# Nanobody replacements against a bacterial mRNA interferase

Target, a bacterial mRNA interferase: MKSKTGIVTPLLRGDVYLVNLDPIVGKEIGKARPAVIIQNDIGNKFSPVTIIAPISSIKEITKPLPIMIHLQKGEGGLKEESFVDCGQIRTIDKEQRLITKFGSLDREKMFDVDKAIKISLALR

Starting nanobody: EVQLVESGGGLVQPGRSLTLSCAASGFTISDYFMGWYRQAPGKQRELVAAIIIGKITYADSVKGRFTISRDNAKNSIYLQMNSLRPEDTALYYCAAYDVRRFEDYWGQGTQVTVSS

Backbone model:
């Protein structure tokens, strides 16, 4: 991640960022949403891309799935309950799409995210 | 309490200009995604212009004619509409999105009618 001041904030697995996922299309205010970084930290440091799982409002989820990890109010710097959707993982360009860091998930929550990713991708 | 109050709509002739204003209260606009949407009769609401943390976006149909701006001191956003066309006739809404709370807020709208 780069800034105008030259100060570099390390991008780490488990960080929660505001991410611009697509050009604005249709009826919604922007396509920016929070997401958790799930790429390993060597890749986060040296690759022009990272890998994210988007975070959705509890109000947007009609039927929670095992690949959706619940976040309590306050987790990841978010102010309401939400879900990490490990069924919607994607690679994004760091410079073009990462906007700002909201916070980070703790180790136990990332363990849950790891399990959800294994289910989503049929890994053992 | 979050409120968005639009003003500045009206009836204007084609080719003329109009400025819409949106005064926000209950939050600081610099921390939010802010934008203008419009809805013509019988049509779906569509994005017109948005300010997304240091980036401005316009619908293709209004590029070069409309300009969104922000005045943080007045906690307001504006839409300058030049070279108005009859197809710009719509109810124009100010909107804000709080990403950390997953909440959007909408004003009640201000009518813009472009007709001879």
């Amino acid at each position: 991640m780069k800034s105008k001041t030259g100060i570099v904030t390390p991008l780490l697995r488990g960080d929660v960022y505001l991410v611009n996922l697509d050009p604005i299309v249709g009826k919604e205010i922007g396509k920016a949403r929070p997401a958790v970084i799930i790429q390993n930290d060597i890749g986060n440091k040296f690759s022009p891309v990272t890998i994210i799982a988007p975070i959705s409002s509890i109000k947007e989820i009609t039927k929670p799935l095992p690949i959706m990890i619940h976040l309590q109010k306050g987790e990841g710097g978010l102010k309401e309950e939400s879900f990490v959707d490990c069924g919607q993982i994607r690679t994004i360009d760091k410079e073009q799409r990462l906007i700002t860091k909201f916070g980070s998930l703790d180790r136990e929550k990332m363990f849950d995210v790891d399990k959800a990713i294994k289910i989503s991708l049929a890994l053992r | 309490e979050v409120q968005l109050v639009e003003s500045g709509g009206g009836l204007v002739q084609p080719g003329r200009s109009l400025t819409l204003s949106c005064a926000a209260s209950g939050f600081t606009i610099s921390d939010y995604f802010m934008g203008w949407y419009r809805q013509a009769p019988g049509k779906q609401r569509e994005l017109v212009a948005a300010i997304i943390i240091g980036k401005i976006t316009y619908a293709d149909s209004v590029k070069g004619r409309f300009t969104i701006s922000r005045d943080n001191a007045k906690n307001s956003i504006y839409l300058q509409m030049n070279s108005l066309r009859p197809e710009d006739t719509a109810l124009y809404y100010c909107a804000a999105y709080d990403v950390r709370r997953f909440e959007d807020y909408w004003g009640q709208g201000t009518q813009v009618t472009v007709s001879s």

All structures and binding effects here are computed, not measured.

## Phenylalanine 33 to arginine, isoleucine 52 to leucine

With each chain numbered sequentially, binder Phe33 (CDR1) rests on target Ala32, while binder Ile52 (CDR2) lacks steady contact. Do these replacements lower binding?

Prediction: No, it rises, making this mutant the current lead. Arg33 hydrogen-bonds to target Gly30's backbone and meets Lys31, while Leu52 reaches target Leu18. Either could help.

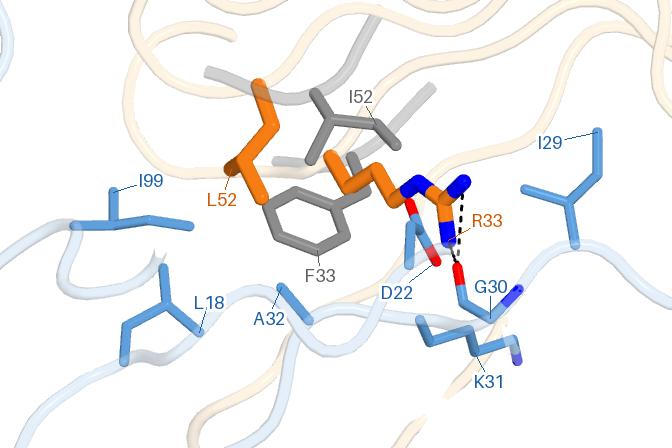
Binder phenylalanine 33 to arginine and isoleucine 52 to leucine appear (old gray, new orange) with target Leu18, Gly30 and Lys31 (blue). Only one of the repeated predictions is pictured each time, with dashes for its possible hydrogen bonds; only those that persist from model to model count as bonds in the text.

## Isoleucine 53 to alanine, phenylalanine 102 to asparagine

Binder Ile53 (CDR2) contacts target Ile99 and Thr100; binder Phe102 (CDR3) contacts target Pro34, Ser56, Ser57 and Ser82. Is this mutant stronger or weaker than the current lead?

Prediction: Much weaker. No reliable pose emerges; lost hydrophobic packing is a plausible cause.

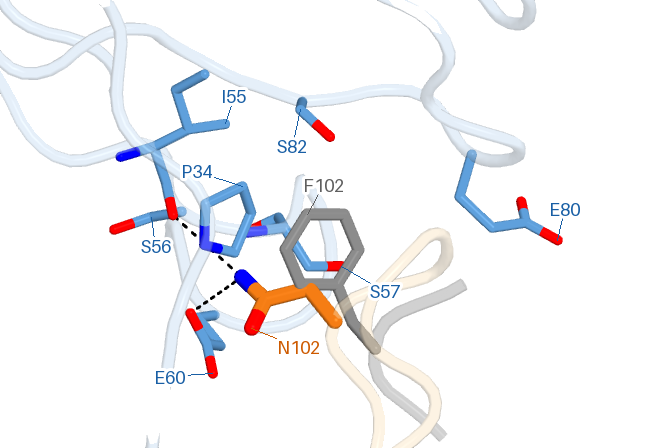
Binder phenylalanine 102 to asparagine appears beside target Pro34 and Ser57.

## Isoleucine 53 to phenylalanine, phenylalanine 102 to leucine

The same binder residues, touching target Ile99 and Pro34 respectively, now stay hydrophobic. Is binding tighter or looser than the current lead's?

Prediction: Looser. The pose is uncertain, but hydrophobicity alone seems insufficient.

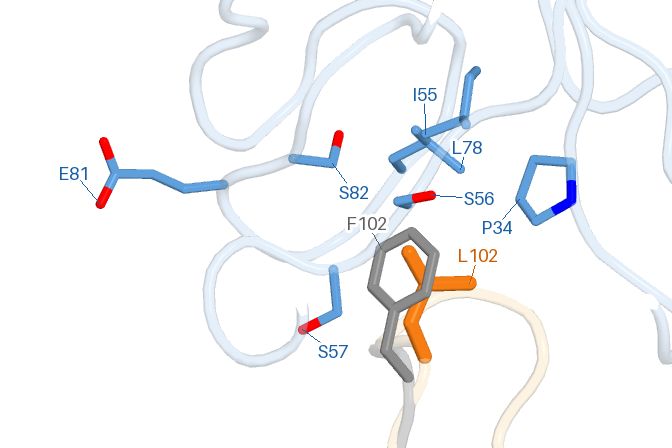
Binder phenylalanine 102 to leucine appears beside target Pro34 and Ser82.

## Leucine 52 to isoleucine, arginine 101 to isoleucine

Binder Leu52 touches target Leu18; binder Arg101 (CDR3) lies against target Glu80 and the like-charged Lys79. Which describes this mutant: stronger than the current lead, or weaker?

Prediction: Far weaker. Without a dependable pose, contacts cannot explain why.

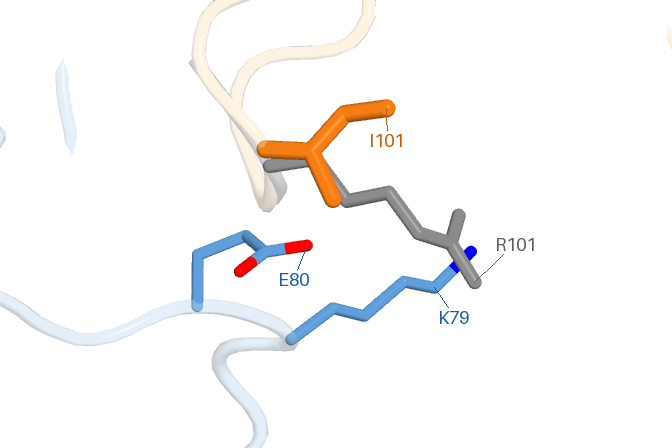
Binder arginine 101 to isoleucine appears with target Lys79 and Glu80.

## Valine 99 to phenylalanine, glutamate 103 to alanine

In CDR3, Val99 contacts target Leu18 and Phe102, while Glu103 grazes target Lys59. Does binding fall after these replacements?

Prediction: No, it improves, and this becomes the current lead. Phe99 adds target Ala32, perhaps covering that hydrophobic patch better; Ala103 has no steady partner. The pose shifts, costing binder Arg33 its hydrogen bond and binder Leu52 its packing.

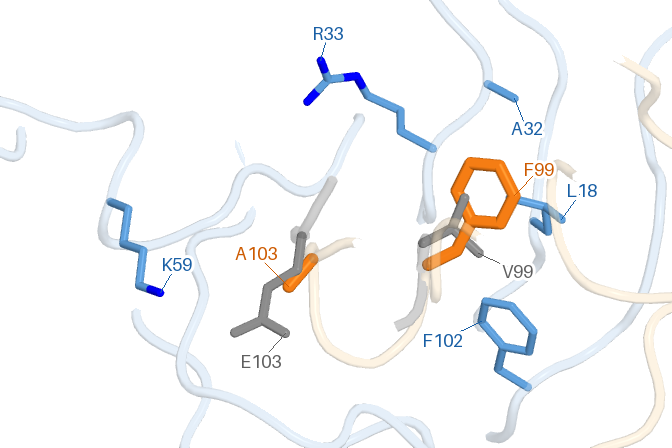
Binder valine 99 to phenylalanine and glutamate 103 to alanine appear with target Leu18, Ala32 and Lys59.

## Arginine 100 to glutamine, arginine 101 to asparagine

Binder Arg100 (CDR3) pairs backbones with target Lys79 and Glu80 and leans on target Phe102; binder Arg101 touches target Glu80. Is this mutant stronger or weaker than the current lead?

Prediction: Weaker. Gln100 bonds to target Gly77's backbone but loses Glu80, and Asn101 moves to target Lys79. Losing contact and positive charge near that glutamate may hurt.

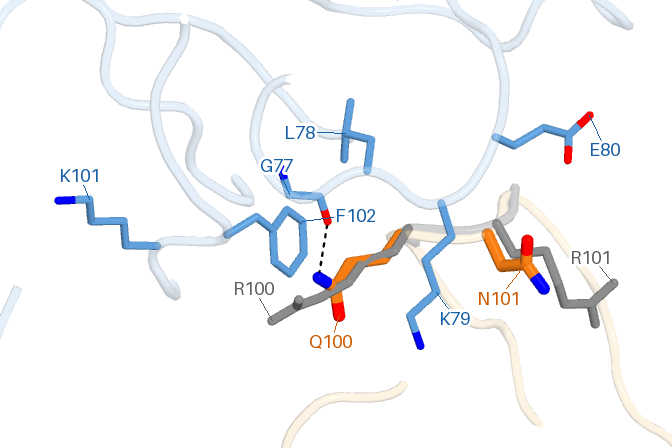
Binder arginine 100 to glutamine and arginine 101 to asparagine appear with target Lys79 and Glu80.

## Serine 30 to isoleucine, phenylalanine 99 to valine

Binder Ser30 (CDR1) has no steady partner; binder Phe99 covers target Leu18, Ala32 and Phe102. Relative to the current lead, is binding tighter or looser?

Prediction: Looser. Ile30 gains no contact, Val99 trades target Ala32 for Pro34, and the backbone bond to target Glu80 disappears. The missing ring may matter.

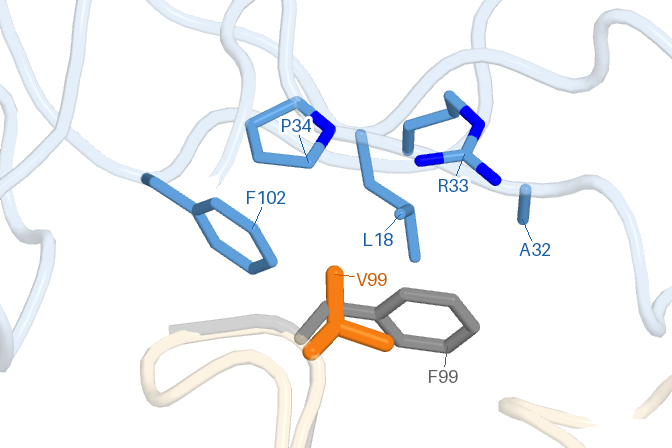
Binder phenylalanine 99 to valine appears with target Ala32 and Pro34.

## Phenylalanine 99 to methionine, arginine 100 to leucine

These binder neighbors hold the target's Leu18 patch and Lys79 loop, respectively. Which fits this mutant: stronger than the current lead, or weaker?

Prediction: Much weaker. It cannot be placed confidently, leaving each replacement's role unclear.

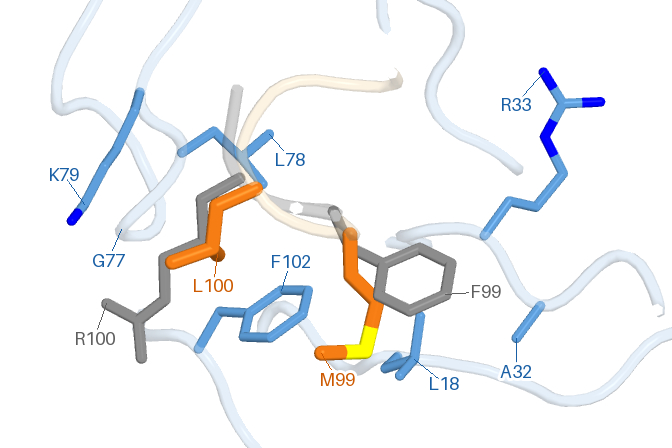
Binder phenylalanine 99 to methionine and arginine 100 to leucine appear with target Leu18 and Lys79.

## Serine 30 to isoleucine, isoleucine 53 to valine, glycine 54 to aspartate

Binder Ile53 touches target Ile99; binder Ser30 and Gly54 (CDR2) lack steady contacts. Does binding go down?

Prediction: No, it goes up, and all three replacements join the current lead. Val53 only brushes target Ile99, while binder Ile30 and Asp54 remain unengaged. Binder Asp31 now meets target Thr100, so the benefit may be indirect.

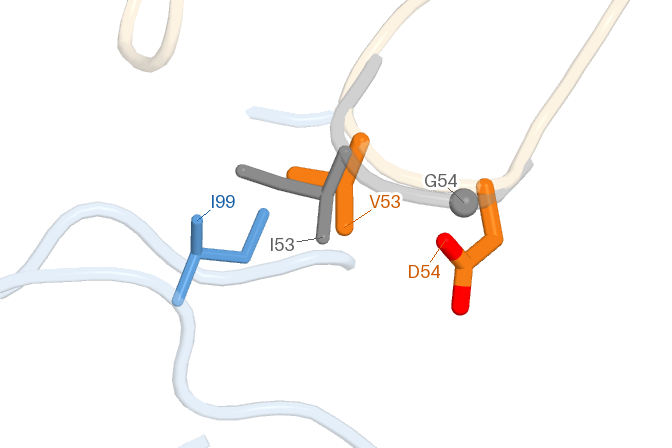
Binder isoleucine 53 to valine and glycine 54 to aspartate appear with target Ile99.

## Lysine 55 to leucine, arginine 100 to tyrosine

Binder Lys55 (CDR2) grazes target Asn20; binder Arg100 hydrogen-bonds to the target backbone at Gly77, Lys79 and Glu80. Is this mutant stronger or weaker than the current lead?

Prediction: Far weaker. Leu55 settles against target Asn20, but Tyr100 loses the bonds to target Gly77 and Glu80. Binder Asp98's salt bridge to target Lys79 also breaks. New packing apparently cannot offset these polar losses.

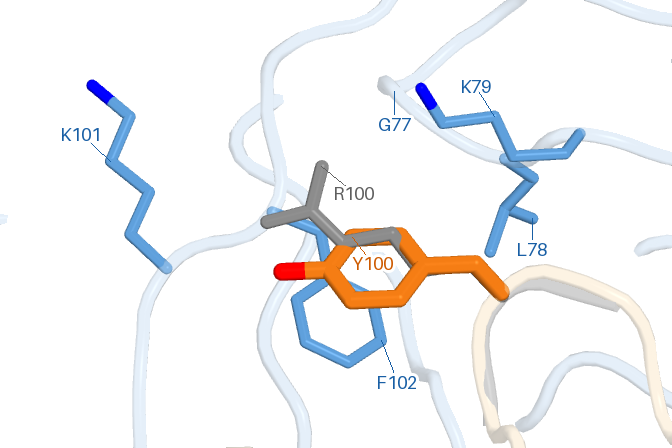
Binder arginine 100 to tyrosine appears with target Gly77 and Lys79.

## Valine 53 to leucine, phenylalanine 99 to valine

Binder Val53 skims target Ile99; binder Phe99 covers the target's Leu18 patch. Is binding tighter or looser than the current lead's?

Prediction: Much looser. Leu53 rests against target Ile99, but Val99 misses target Ala32. The links to target Lys79's charge and Glu80's backbone vanish, suggesting a less secure CDR3.

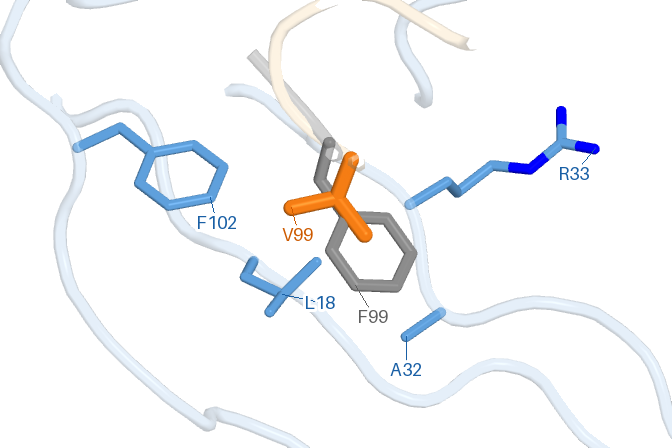
Binder phenylalanine 99 to valine appears with target Leu18 and Ala32.

## Tyrosine 32 to arginine, arginine 100 to tryptophan

Binder Tyr32 (CDR1) brushes target Lys79, whose loop binder Arg100 grips. Which describes this mutant: stronger than the current lead, or weaker?

Prediction: Far weaker. Its placement is unreliable, though a bulky ring may substitute poorly for flexible, hydrogen-bonding arginine.

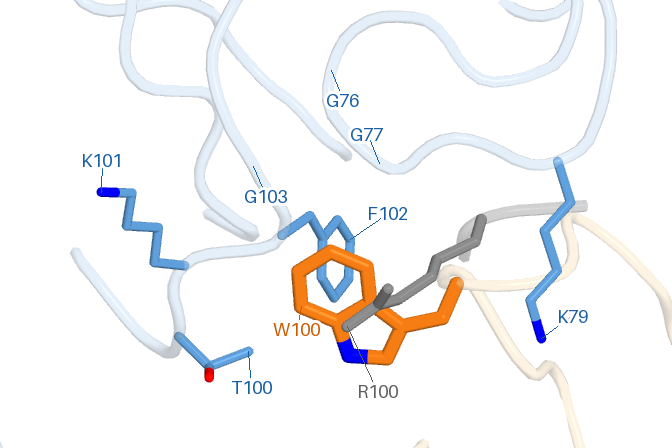
Binder arginine 100 to tryptophan is overlaid on the earlier design's pose, with target Gly77 and Lys79.

## Aspartate 98 to tyrosine, phenylalanine 102 to tyrosine

Binder Asp98 (CDR3) forms the salt bridge with target Lys79; binder Phe102 contacts target Pro34, Ser57 and Ser82. Do these replacements reduce binding?

Prediction: Yes, sharply. No trustworthy pose results; removing the charge or burying a hydroxyl could be responsible.

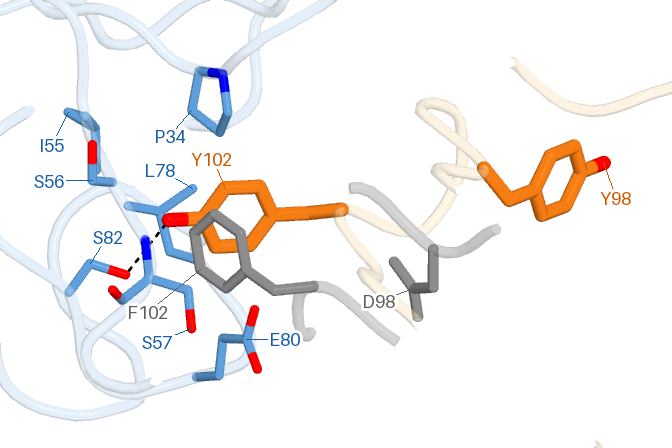
Binder aspartate 98 to tyrosine and phenylalanine 102 to tyrosine appear with target Pro34 and Ser82.

## Lysine 55 to tyrosine, phenylalanine 99 to tryptophan

Binder Lys55 skims target Asn20; binder Phe99 occupies the target's Leu18 patch. Is this mutant stronger or weaker than the current lead?

Prediction: Much weaker. Tyr55 reaches target Glu28, Ile29 and Gln96, while Trp99 adds target Arg33, Pro34 and a hydrogen bond to Ala32's backbone. These gains leave the drop unexplained, though binder Asp98's lost salt bridge may contribute.

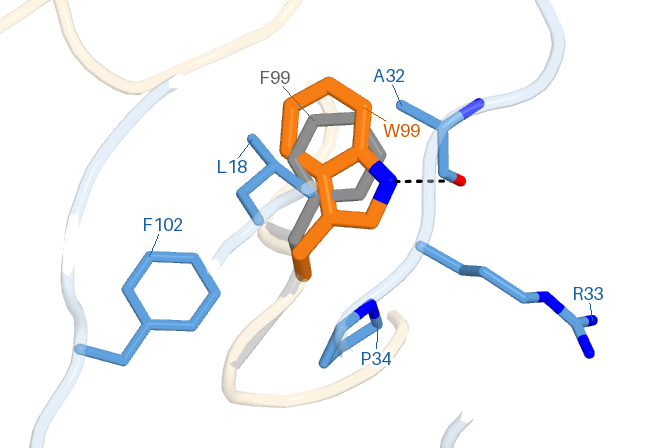
Binder phenylalanine 99 to tryptophan appears with target Ala32, Arg33 and Pro34.

## Tyrosine 32 to aspartate, leucine 52 to tryptophan

Binder Tyr32 lightly touches target Lys79, and binder Leu52 grazes target Ala32 and Ile99. Relative to the current lead, is binding tighter or looser?

Prediction: Looser. Asp32 has no steady partner; Trp52 presses against target Asn20, Ala32 and Ile99. Losing the salt bridge to target Lys79 and backbone bond to Glu80 may outweigh that packing.

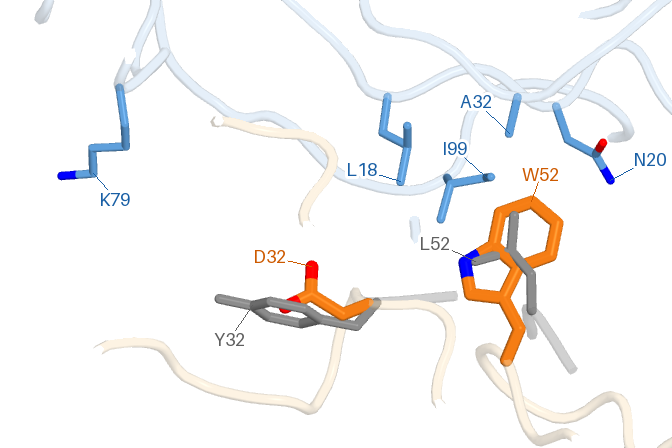
Binder tyrosine 32 to aspartate and leucine 52 to tryptophan appear with target Asn20, Lys79 and Ile99.

## Leucine 52 to isoleucine, tyrosine 97 to lysine, phenylalanine 99 to valine

Binder Leu52 brushes target Ala32 and Ile99, Tyr97 (CDR3) lacks steady contact, and binder Phe99 covers the target's Leu18 patch. Which fits this mutant: stronger than the current lead, or weaker?

Prediction: Far weaker. Ile52 meets target Leu18, Lys97 grazes target Ala32, and Val99 exchanges target Ala32 for Arg33 and Pro34. The pose shifts and binder Asp98's salt bridge breaks, possibly explaining the decline.

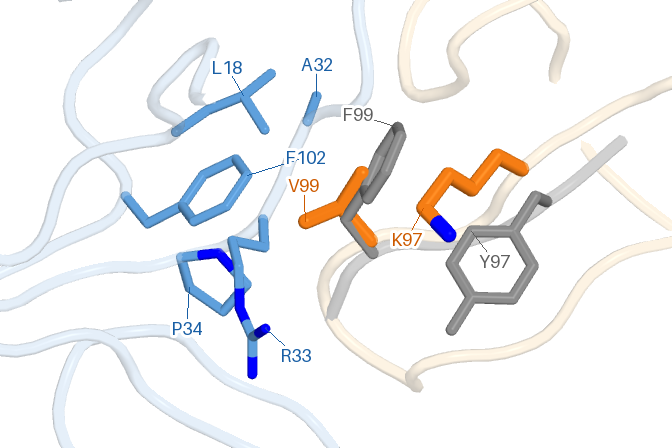
Binder tyrosine 97 to lysine and phenylalanine 99 to valine appear with target Leu18 and Ala32.

## What this target wants

The best design overall: EVQLVESGGGLVQPGRSLTLSCAASGFTIIDYRMGWYRQAPGKQRELVAAILVDKITYADSVKGRFTISRDNAKNSIYLQMNSLRPEDTALYYCAAYDFRRFADYWGQGTQVTVSS

It carries Ile30, Arg33, Leu52, Val53, Asp54, Phe99 and Ala103. Its predicted binding is far stronger than the starting nanobody's, with moderate confidence in the interface.

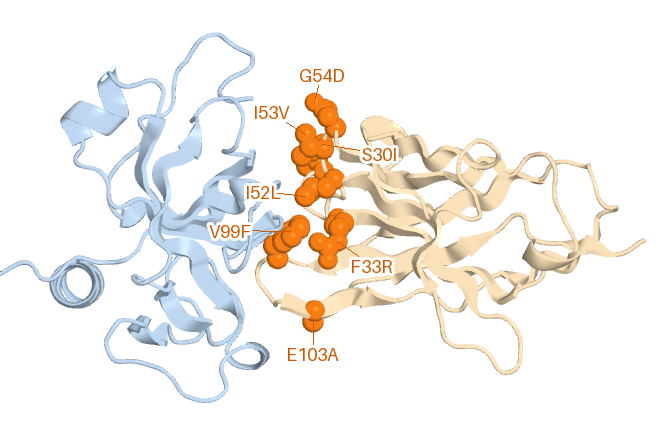
The final complex shows the target pale blue, the binder pale orange and changed side chains as orange spheres.

The predictions favor an interface carried by CDR3. Its polar contacts come from acidic Asp98, opposite target Lys79, and arginines at 100 and 101, along the target's Gly77 to Glu80 loop. Its packing comes from two phenylalanines: binder Phe99 on target Leu18, Ala32 and Phe102, and binder Phe102 on target Pro34, Ser57 and Ser82. Outside CDR3, binder Asp31 touches target Thr100.

The predictions disfavor mutants that replace either arginine with an uncharged residue, swap either phenylalanine for something smaller, larger or more polar, or gain packing while losing the salt bridge. Because replacements always come in combinations, these individual preferences remain inferences.